A phenylalanine stands out at this site on the sporulation protein YqfC from Eubacteriales. It is the only aromatic residue in a patch made mostly of strands, where branched hydrophobic side chains mix with polar and charged ones.

The target sequence: MDIKNELLYDFSLNMPRVLVSGRTGIIDNVKKIVFVSENSIVIDNGKRFTALNGQDLIITQIEDERVLVAGEIKSIEFYGALPADKG

The starting nanobody (VHH): EVKLVESGGGLVQPGGSLRLSCAASGRTSSIKYIGWYRQTPGKQRDLVAGISSSSILVYGDSVKGRFTISRDNTKNTVYLQMNSLKPEDTAVYYCAAALRGNVLLDDLDYWGQGTQVTVSS

A model of the two together, with the target as the first chain:
Amino acid sequence: MDIKNELLYDFSLNMPRVLVSGRTGIIDNVKKIVFVSENSIVIDNGKRFTALNGQDLIITQIEDERVLVAGEIKSIEFYGALPADKG
Amino acid sequence: EVKLVESGGGLVQPGGSLRLSCAASGRTSSIKYIGWYRQTPGKQRDLVAGISSSSILVYGDSVKGRFTISRDNTKNTVYLQMNSLKPEDTAVYYCAAALRGNVLLDDLDYWGQGTQVTVSS
């Protein structure tokens, strides 16, 4: 078993990377913004989709493959495909 | 040092289509984000659609599936194709640009003067 190979897969440019601190969310490896509302923001990261769910959500910045979100983030979900999968 | 000029607005019937253009001039290579925003009297400007320098697209919920944002880098122009127009789409449409990828109204660095879109019932 090679730990480097597992890290390369898990940290590929097509996997979601999400940081939430306070009322700030940062999503890396963004390929497409699928859906935006006050209660839900859905991102296509390539191999997975990321949903941020909450209240008063708004995109504050889009730069490179990074999206910044402000608001009350109540849950984060990952899925393999839309709409039924919860990957 | 960036100037934005919108064009393509006008009067259209419900169900019709319009294409808005936002021509950018000046130091356009420093622009990280261009977006379309619209405003009706008595309300704040709302995000319609935006495109980043890395071609990430964002759409407001009310226009998803009906509007398409695109960019022609050879002309330094961003387009908004508006299909299936509704009376609720009546507004002044503004083009705005940010040097740092900011999307929020208060953080946009440059604004055009706006173009009126009217969808008559």

Each trial makes one edit to the current lead, the best design so far. Every structure and every effect on binding here comes from computation rather than experiment. Residues are numbered sequentially along each chain, not by an antibody scheme.

## Trial 1: Val58

Does alanine in place of Val58, in the binder's CDR2, enhance predicted affinity over the starting design?

Prediction: No, diminished. Neither version settles into a reliable pose, so contacts cannot explain the cost of the smaller side chain. Valine stays.

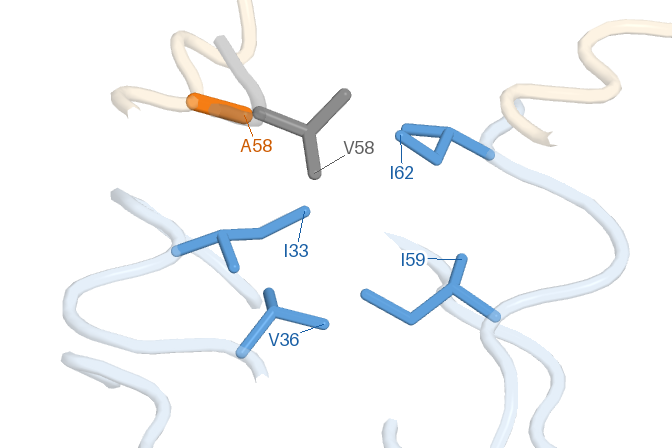
Alanine (orange) in place of Val58 (gray), with target residues Ile33, Val36, Ile59 and Ile62 in blue. The close-ups each come from a single predicted structure, whose polar contacts are dashed; the text counts only contacts that most of the models share.

## Trial 2: Val103

Suppose CDR3 carries tyrosine in place of Val103. Is that an upgrade for modelled binding?

Prediction: No, a downgrade. Tyrosine is much bulkier than valine, but the binder's placement is uncertain before and after, so no particular contact can be blamed.

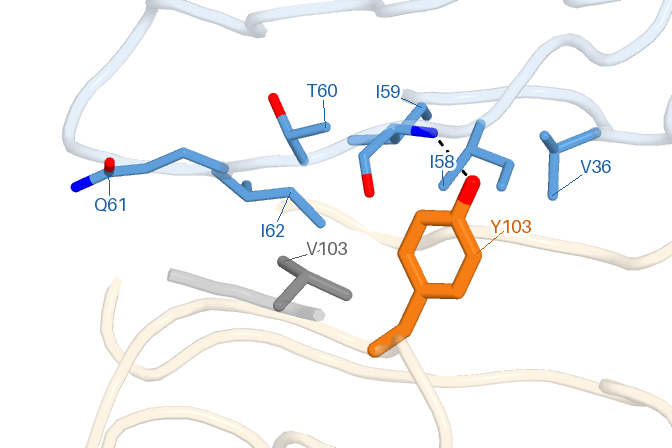
Tyrosine in place of Val103, with target Val36 and Ile58 through Ile62.

## Trial 3: Gly101

What is the verdict on leucine in place of Gly101, also in CDR3?

Prediction: Detrimental. Leucine adds bulk and restricts the backbone, though without a dependable pose for either design the cause is open. The starting design remains the current lead.

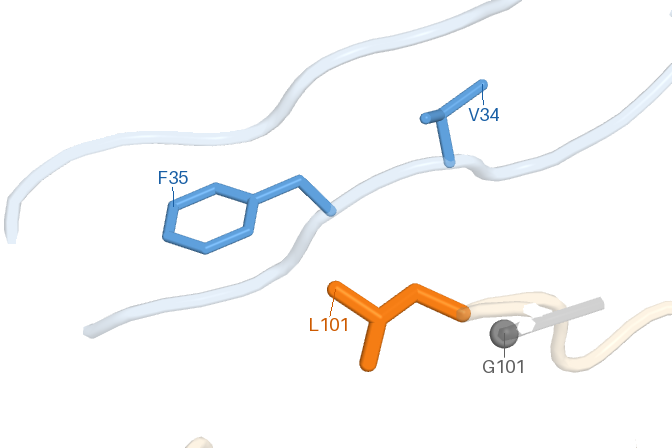
Leucine in place of Gly101, with the old binder laid onto the new pose beside target Val34 and Phe35.

## Trial 4: Leu57

Does glutamate in place of Leu57, in CDR2, enhance computed affinity over the current lead?

Prediction: Yes, enhanced. The binder now takes a credible pose, with a hydrogen bond between the backbones of its Glu57 and the target's Ile33. That bond does not use the side chain, so the benefit may be indirect: a negative charge might suit the neighborhood of target Lys32 better than leucine does. Glu57 is carried forward.

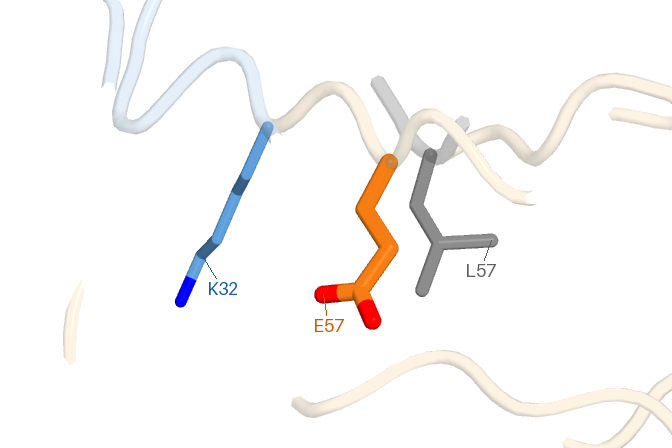
Glutamate in place of Leu57, with target Lys32.

## Trial 5: Ser52

Suppose CDR2 has leucine in place of Ser52. Is that an upgrade for predicted binding?

Prediction: No, a large downgrade. Serine rests against target Ile62, and with leucine the pose becomes unreliable. A hydrophobic partner for isoleucine sounds attractive, but there is probably too little room.

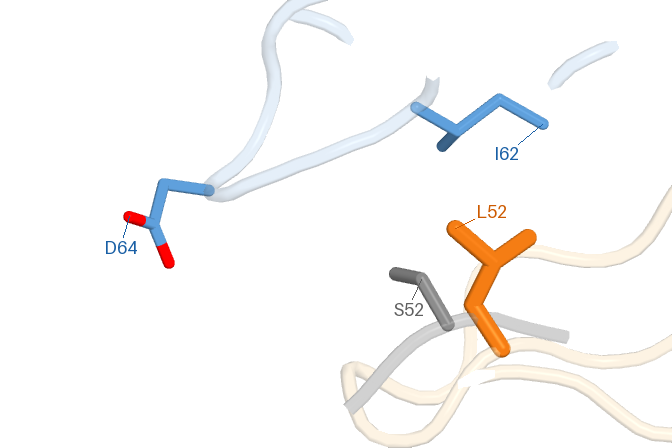
Leucine in place of Ser52, with target Ile62 and Asp64.

## Trial 6: Ile56

What is the verdict on glutamine in place of Ile56, in CDR2?

Prediction: Strongly detrimental. Isoleucine nestles among the target's Val30, Ile33, Ile62 and Glu65, while the glutamine variant has no trustworthy placement. This largely hydrophobic patch probably offers a polar amide little in return for shedding its water.

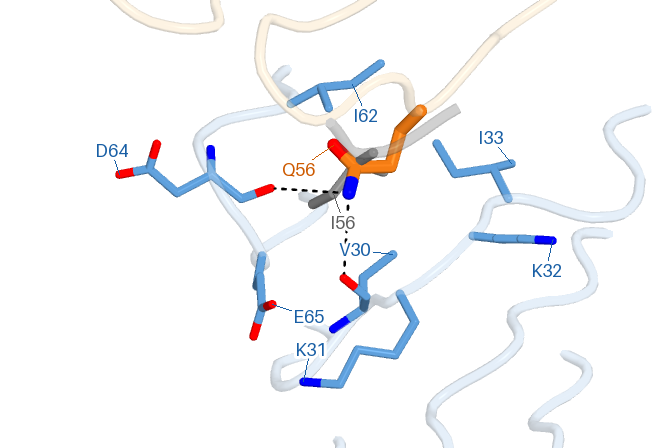
Glutamine in place of Ile56, with target residues including Val30, Ile33, Ile62 and Glu65.

## Trial 7: Val103

Does tryptophan in place of Val103 enhance modelled affinity over the current lead?

Prediction: No, greatly diminished. This CDR3 valine lies along the target strand from Ile59 to Ile62 and shares a backbone hydrogen bond with Thr60. With tryptophan no convincing pose remains, perhaps because the large rings hold the two backbones apart.

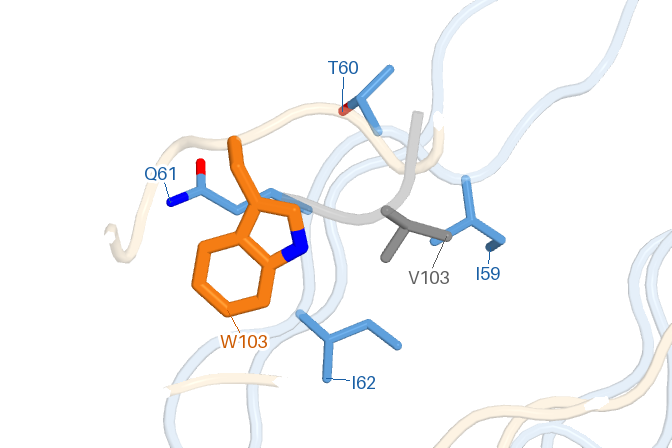
Tryptophan in place of Val103, with the variant laid onto the earlier design's pose beside target Ile59 through Ile62.

## Trial 8: Glu57

Suppose CDR2 takes phenylalanine in place of Glu57. Is that an upgrade for computed binding?

Prediction: No, a downgrade. The pose that includes the backbone bond to target Ile33 gives way to an uncertain one. Both leucine and phenylalanine trail glutamate here, suggesting that the position prefers polarity or charge.

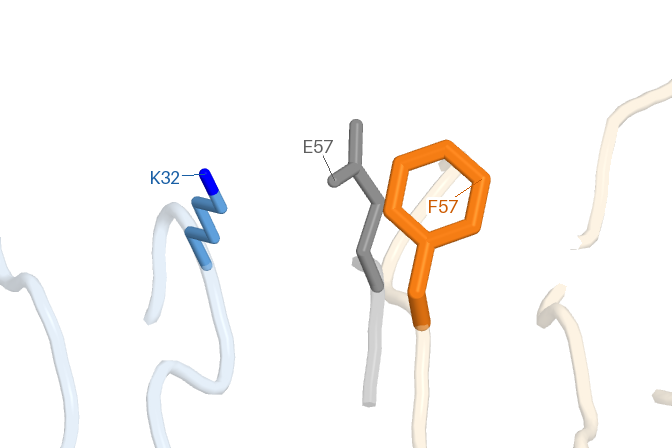
Phenylalanine in place of Glu57, with target Lys32.

## Trial 9: Ile56

What is the verdict on methionine in place of Ile56?

Prediction: Detrimental. Methionine keeps isoleucine's contacts with target Val30, Ile33, Ile62 and Glu65, and also reaches Val67. However, the binder's Ser54 loses both its packing against target Asp64 and its hydrogen bond to that residue's backbone. The longer side chain may nudge CDR2 out of position, so that extra reach in one spot costs fit in another.

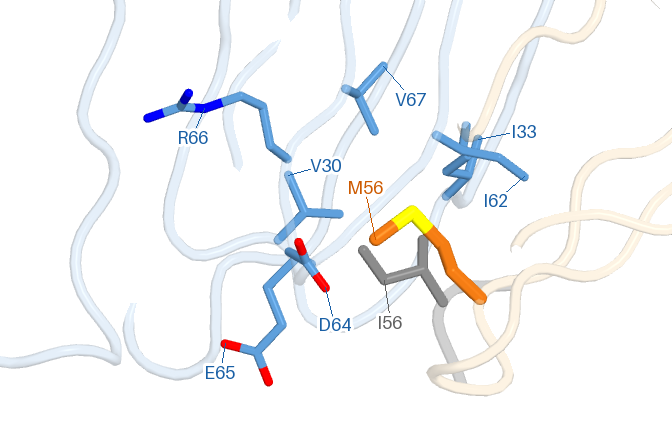
Methionine in place of Ile56, with target Val30, Ile33, Ile62 and Asp64 through Val67.

## Trial 10: Ser52

Does tyrosine in place of Ser52 enhance predicted affinity?

Prediction: No, sharply diminished. Serine sits against target Ile62, whereas the tyrosine variant cannot be placed with confidence. As with leucine, crowding is the likely trouble.

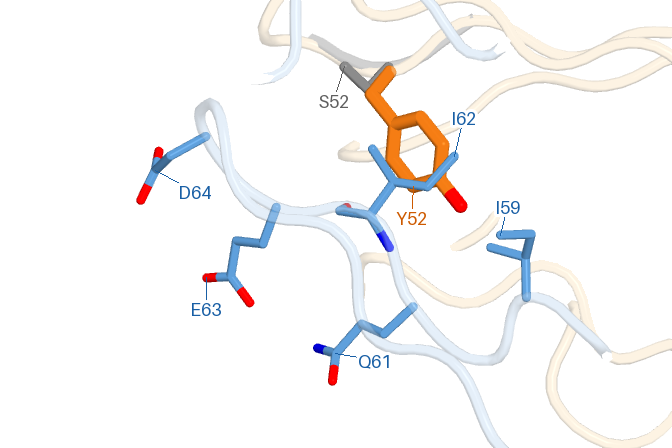
Tyrosine in place of Ser52, with the variant laid onto the earlier design's pose beside target Ile59 and Gln61 through Asp64.

## Trial 11: Tyr59

Suppose CDR2 carries phenylalanine in place of Tyr59. Is that an upgrade for modelled binding?

Prediction: No, a downgrade. Tyrosine leans on target Lys32 and forms a backbone hydrogen bond with Val36, while phenylalanine only grazes Val36. The edit removes just a hydroxyl, which may help seat the ring and, through it, the backbone.

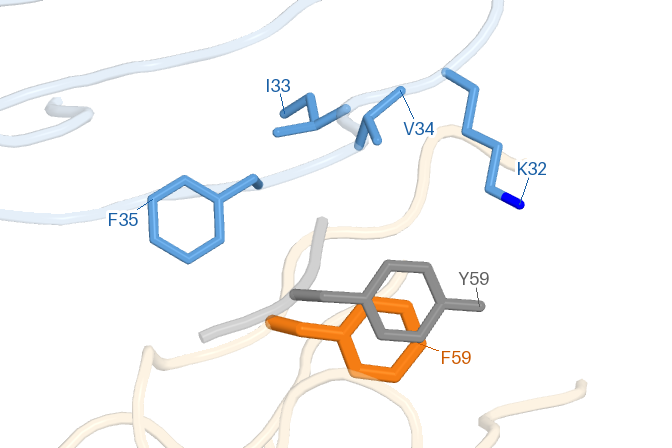
Phenylalanine in place of Tyr59, with target Lys32 through Phe35.

## Trial 12: Ala98

What is the verdict on serine in place of Ala98, in CDR3?

Prediction: Beneficial. Neither residue makes lasting contact with the target, so the interface offers no direct explanation. The added hydroxyl might influence the shape of the loop. Ser98 joins Glu57 in the current lead.

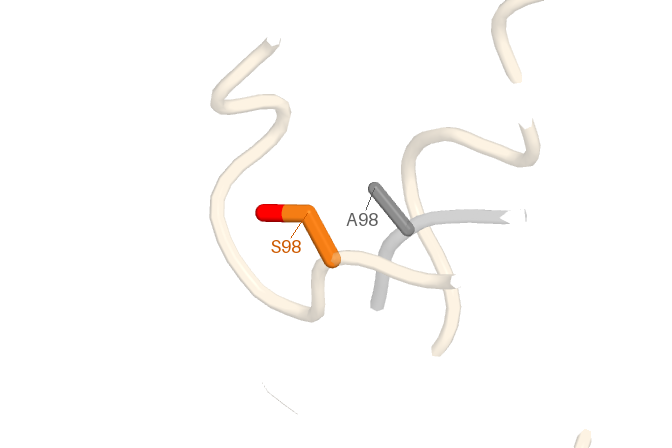
Serine in place of Ala98, with no target residue close enough to be drawn.

## Trial 13: Val103

Does asparagine in place of Val103 enhance computed affinity over the current lead?

Prediction: No, greatly diminished. Valine here touches target Thr60, Gln61 and Ile62 and keeps its backbone bond to Thr60, while asparagine leaves the pose in doubt. The two are fairly close in size, so the position seems to need hydrophobic character as well as compactness.

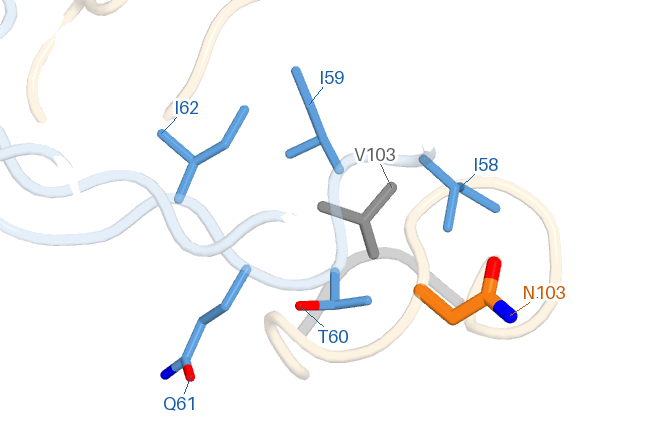
Asparagine in place of Val103, with target Ile58 through Ile62.

## Trial 14: Ser52

Suppose the binder has aspartate in place of Ser52. Is that an upgrade for predicted binding?

Prediction: No, a downgrade. Aspartate preserves the contact with target Ile62, and the binder's Val58 gains one with target Ile33. But the binder's Ser54 loses its hydrogen bond and packing with target Asp64. Aspartate appears small enough to preserve a pose, unlike leucine or tyrosine, yet its charge or added size may still disturb CDR2.

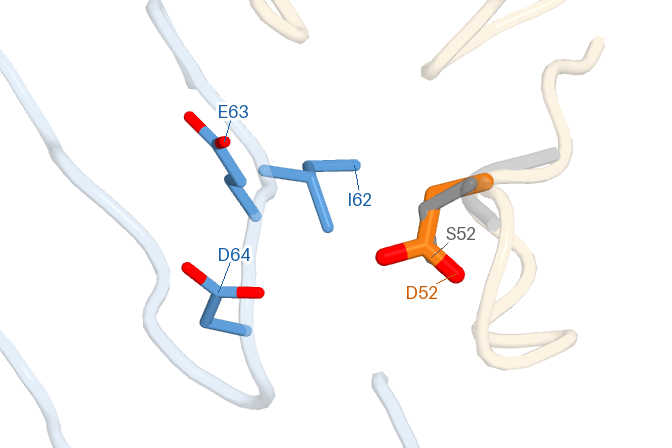
Aspartate in place of Ser52, with target Ile62, Glu63 and Asp64.

## Trial 15: Gly101

What is the verdict on valine in place of Gly101?

Prediction: Strongly detrimental. Glycine's backbone hydrogen-bonds to that of target Ile62, and the valine variant finds no reliable pose. With leucine also faring poorly, CDR3 may depend on a bend or close approach that glycine allows.

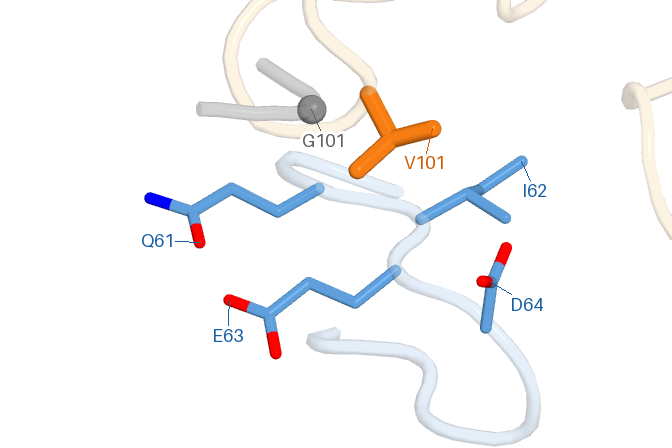
Valine in place of Gly101, with target Gln61 through Asp64.

## Trial 16: Leu104

Does asparagine in place of Leu104, in CDR3, enhance modelled affinity over the current lead?

Prediction: Yes, enhanced. Leucine presses against target Ile58 and Thr60, whereas asparagine only brushes those residues and Ile59. The binder's Val103 also stops packing against Thr60. In exchange, the binder's Tyr33 meets target Ile62, its Val58 meets target Ile33, and its Glu57 picks up the backbone bond to Ile33 also seen in trial 4. A lighter touch here may let the rest of the binder settle better. Asn104 is kept.

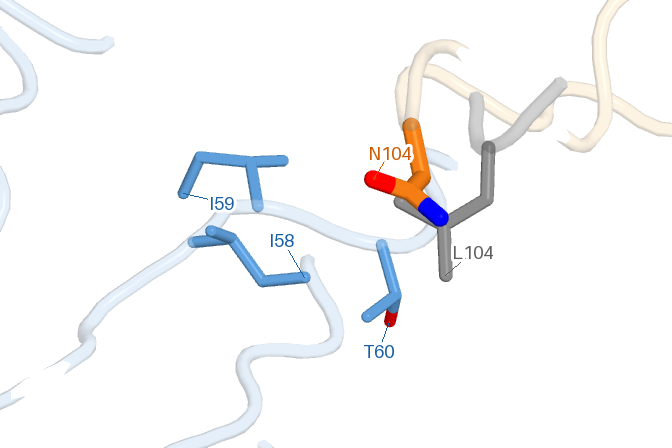
Asparagine in place of Leu104, with target Ile58, Ile59 and Thr60.

## What this target wants

The best design overall combines Glu57, Ser98 and Asn104. Its predicted binding is far better than that of the starting design, with moderate confidence in the modelled interface.

Its sequence: EVKLVESGGGLVQPGGSLRLSCAASGRTSSIKYIGWYRQTPGKQRDLVAGISSSSIEVYGDSVKGRFTISRDNTKNTVYLQMNSLKPEDTAVYYCAASLRGNVNLDDLDYWGQGTQVTVSS

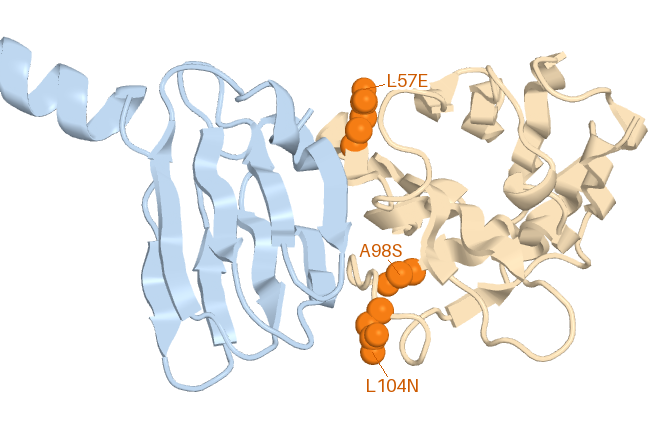
The whole final complex, with the target in pale blue, the binder in pale orange and the changed side chains of Glu57, Ser98 and Asn104 as orange spheres.

The predictions favor a binder that makes backbone hydrogen bonds to two target strands. On one, the binder's Glu57 and Tyr59 bond to Ile33, and its Tyr59 and framework Asp61 bond to Val36. On the other, its Arg100, Gly101 and Val103 bond to Gln61, Ile62 and Thr60, respectively.

Packing centers on target Ile62, which is surrounded by the binder's Tyr33, Ser52, Ile56 and Val103. The site's lone aromatic, Phe35, meets the binder's Asp61 and Lys64, and that lysine also bonds to the backbone of target Lys86.

In CDR2, the favored side chains are a small serine at 52, branched hydrophobic residues at 56 and 58, glutamate over a greasy residue at 57, and tyrosine with its hydroxyl at 59. In CDR3, they are serine at 98, glycine at 101, a compact hydrophobic valine at 103, and polar asparagine over leucine at 104.

The predictions argue against bulk at binder positions 52, 101 and 103, and against polar amides at 56 and 103. They also disfavor edits that separate the binder's Ser54 from target Asp64, even when those edits add a contact elsewhere.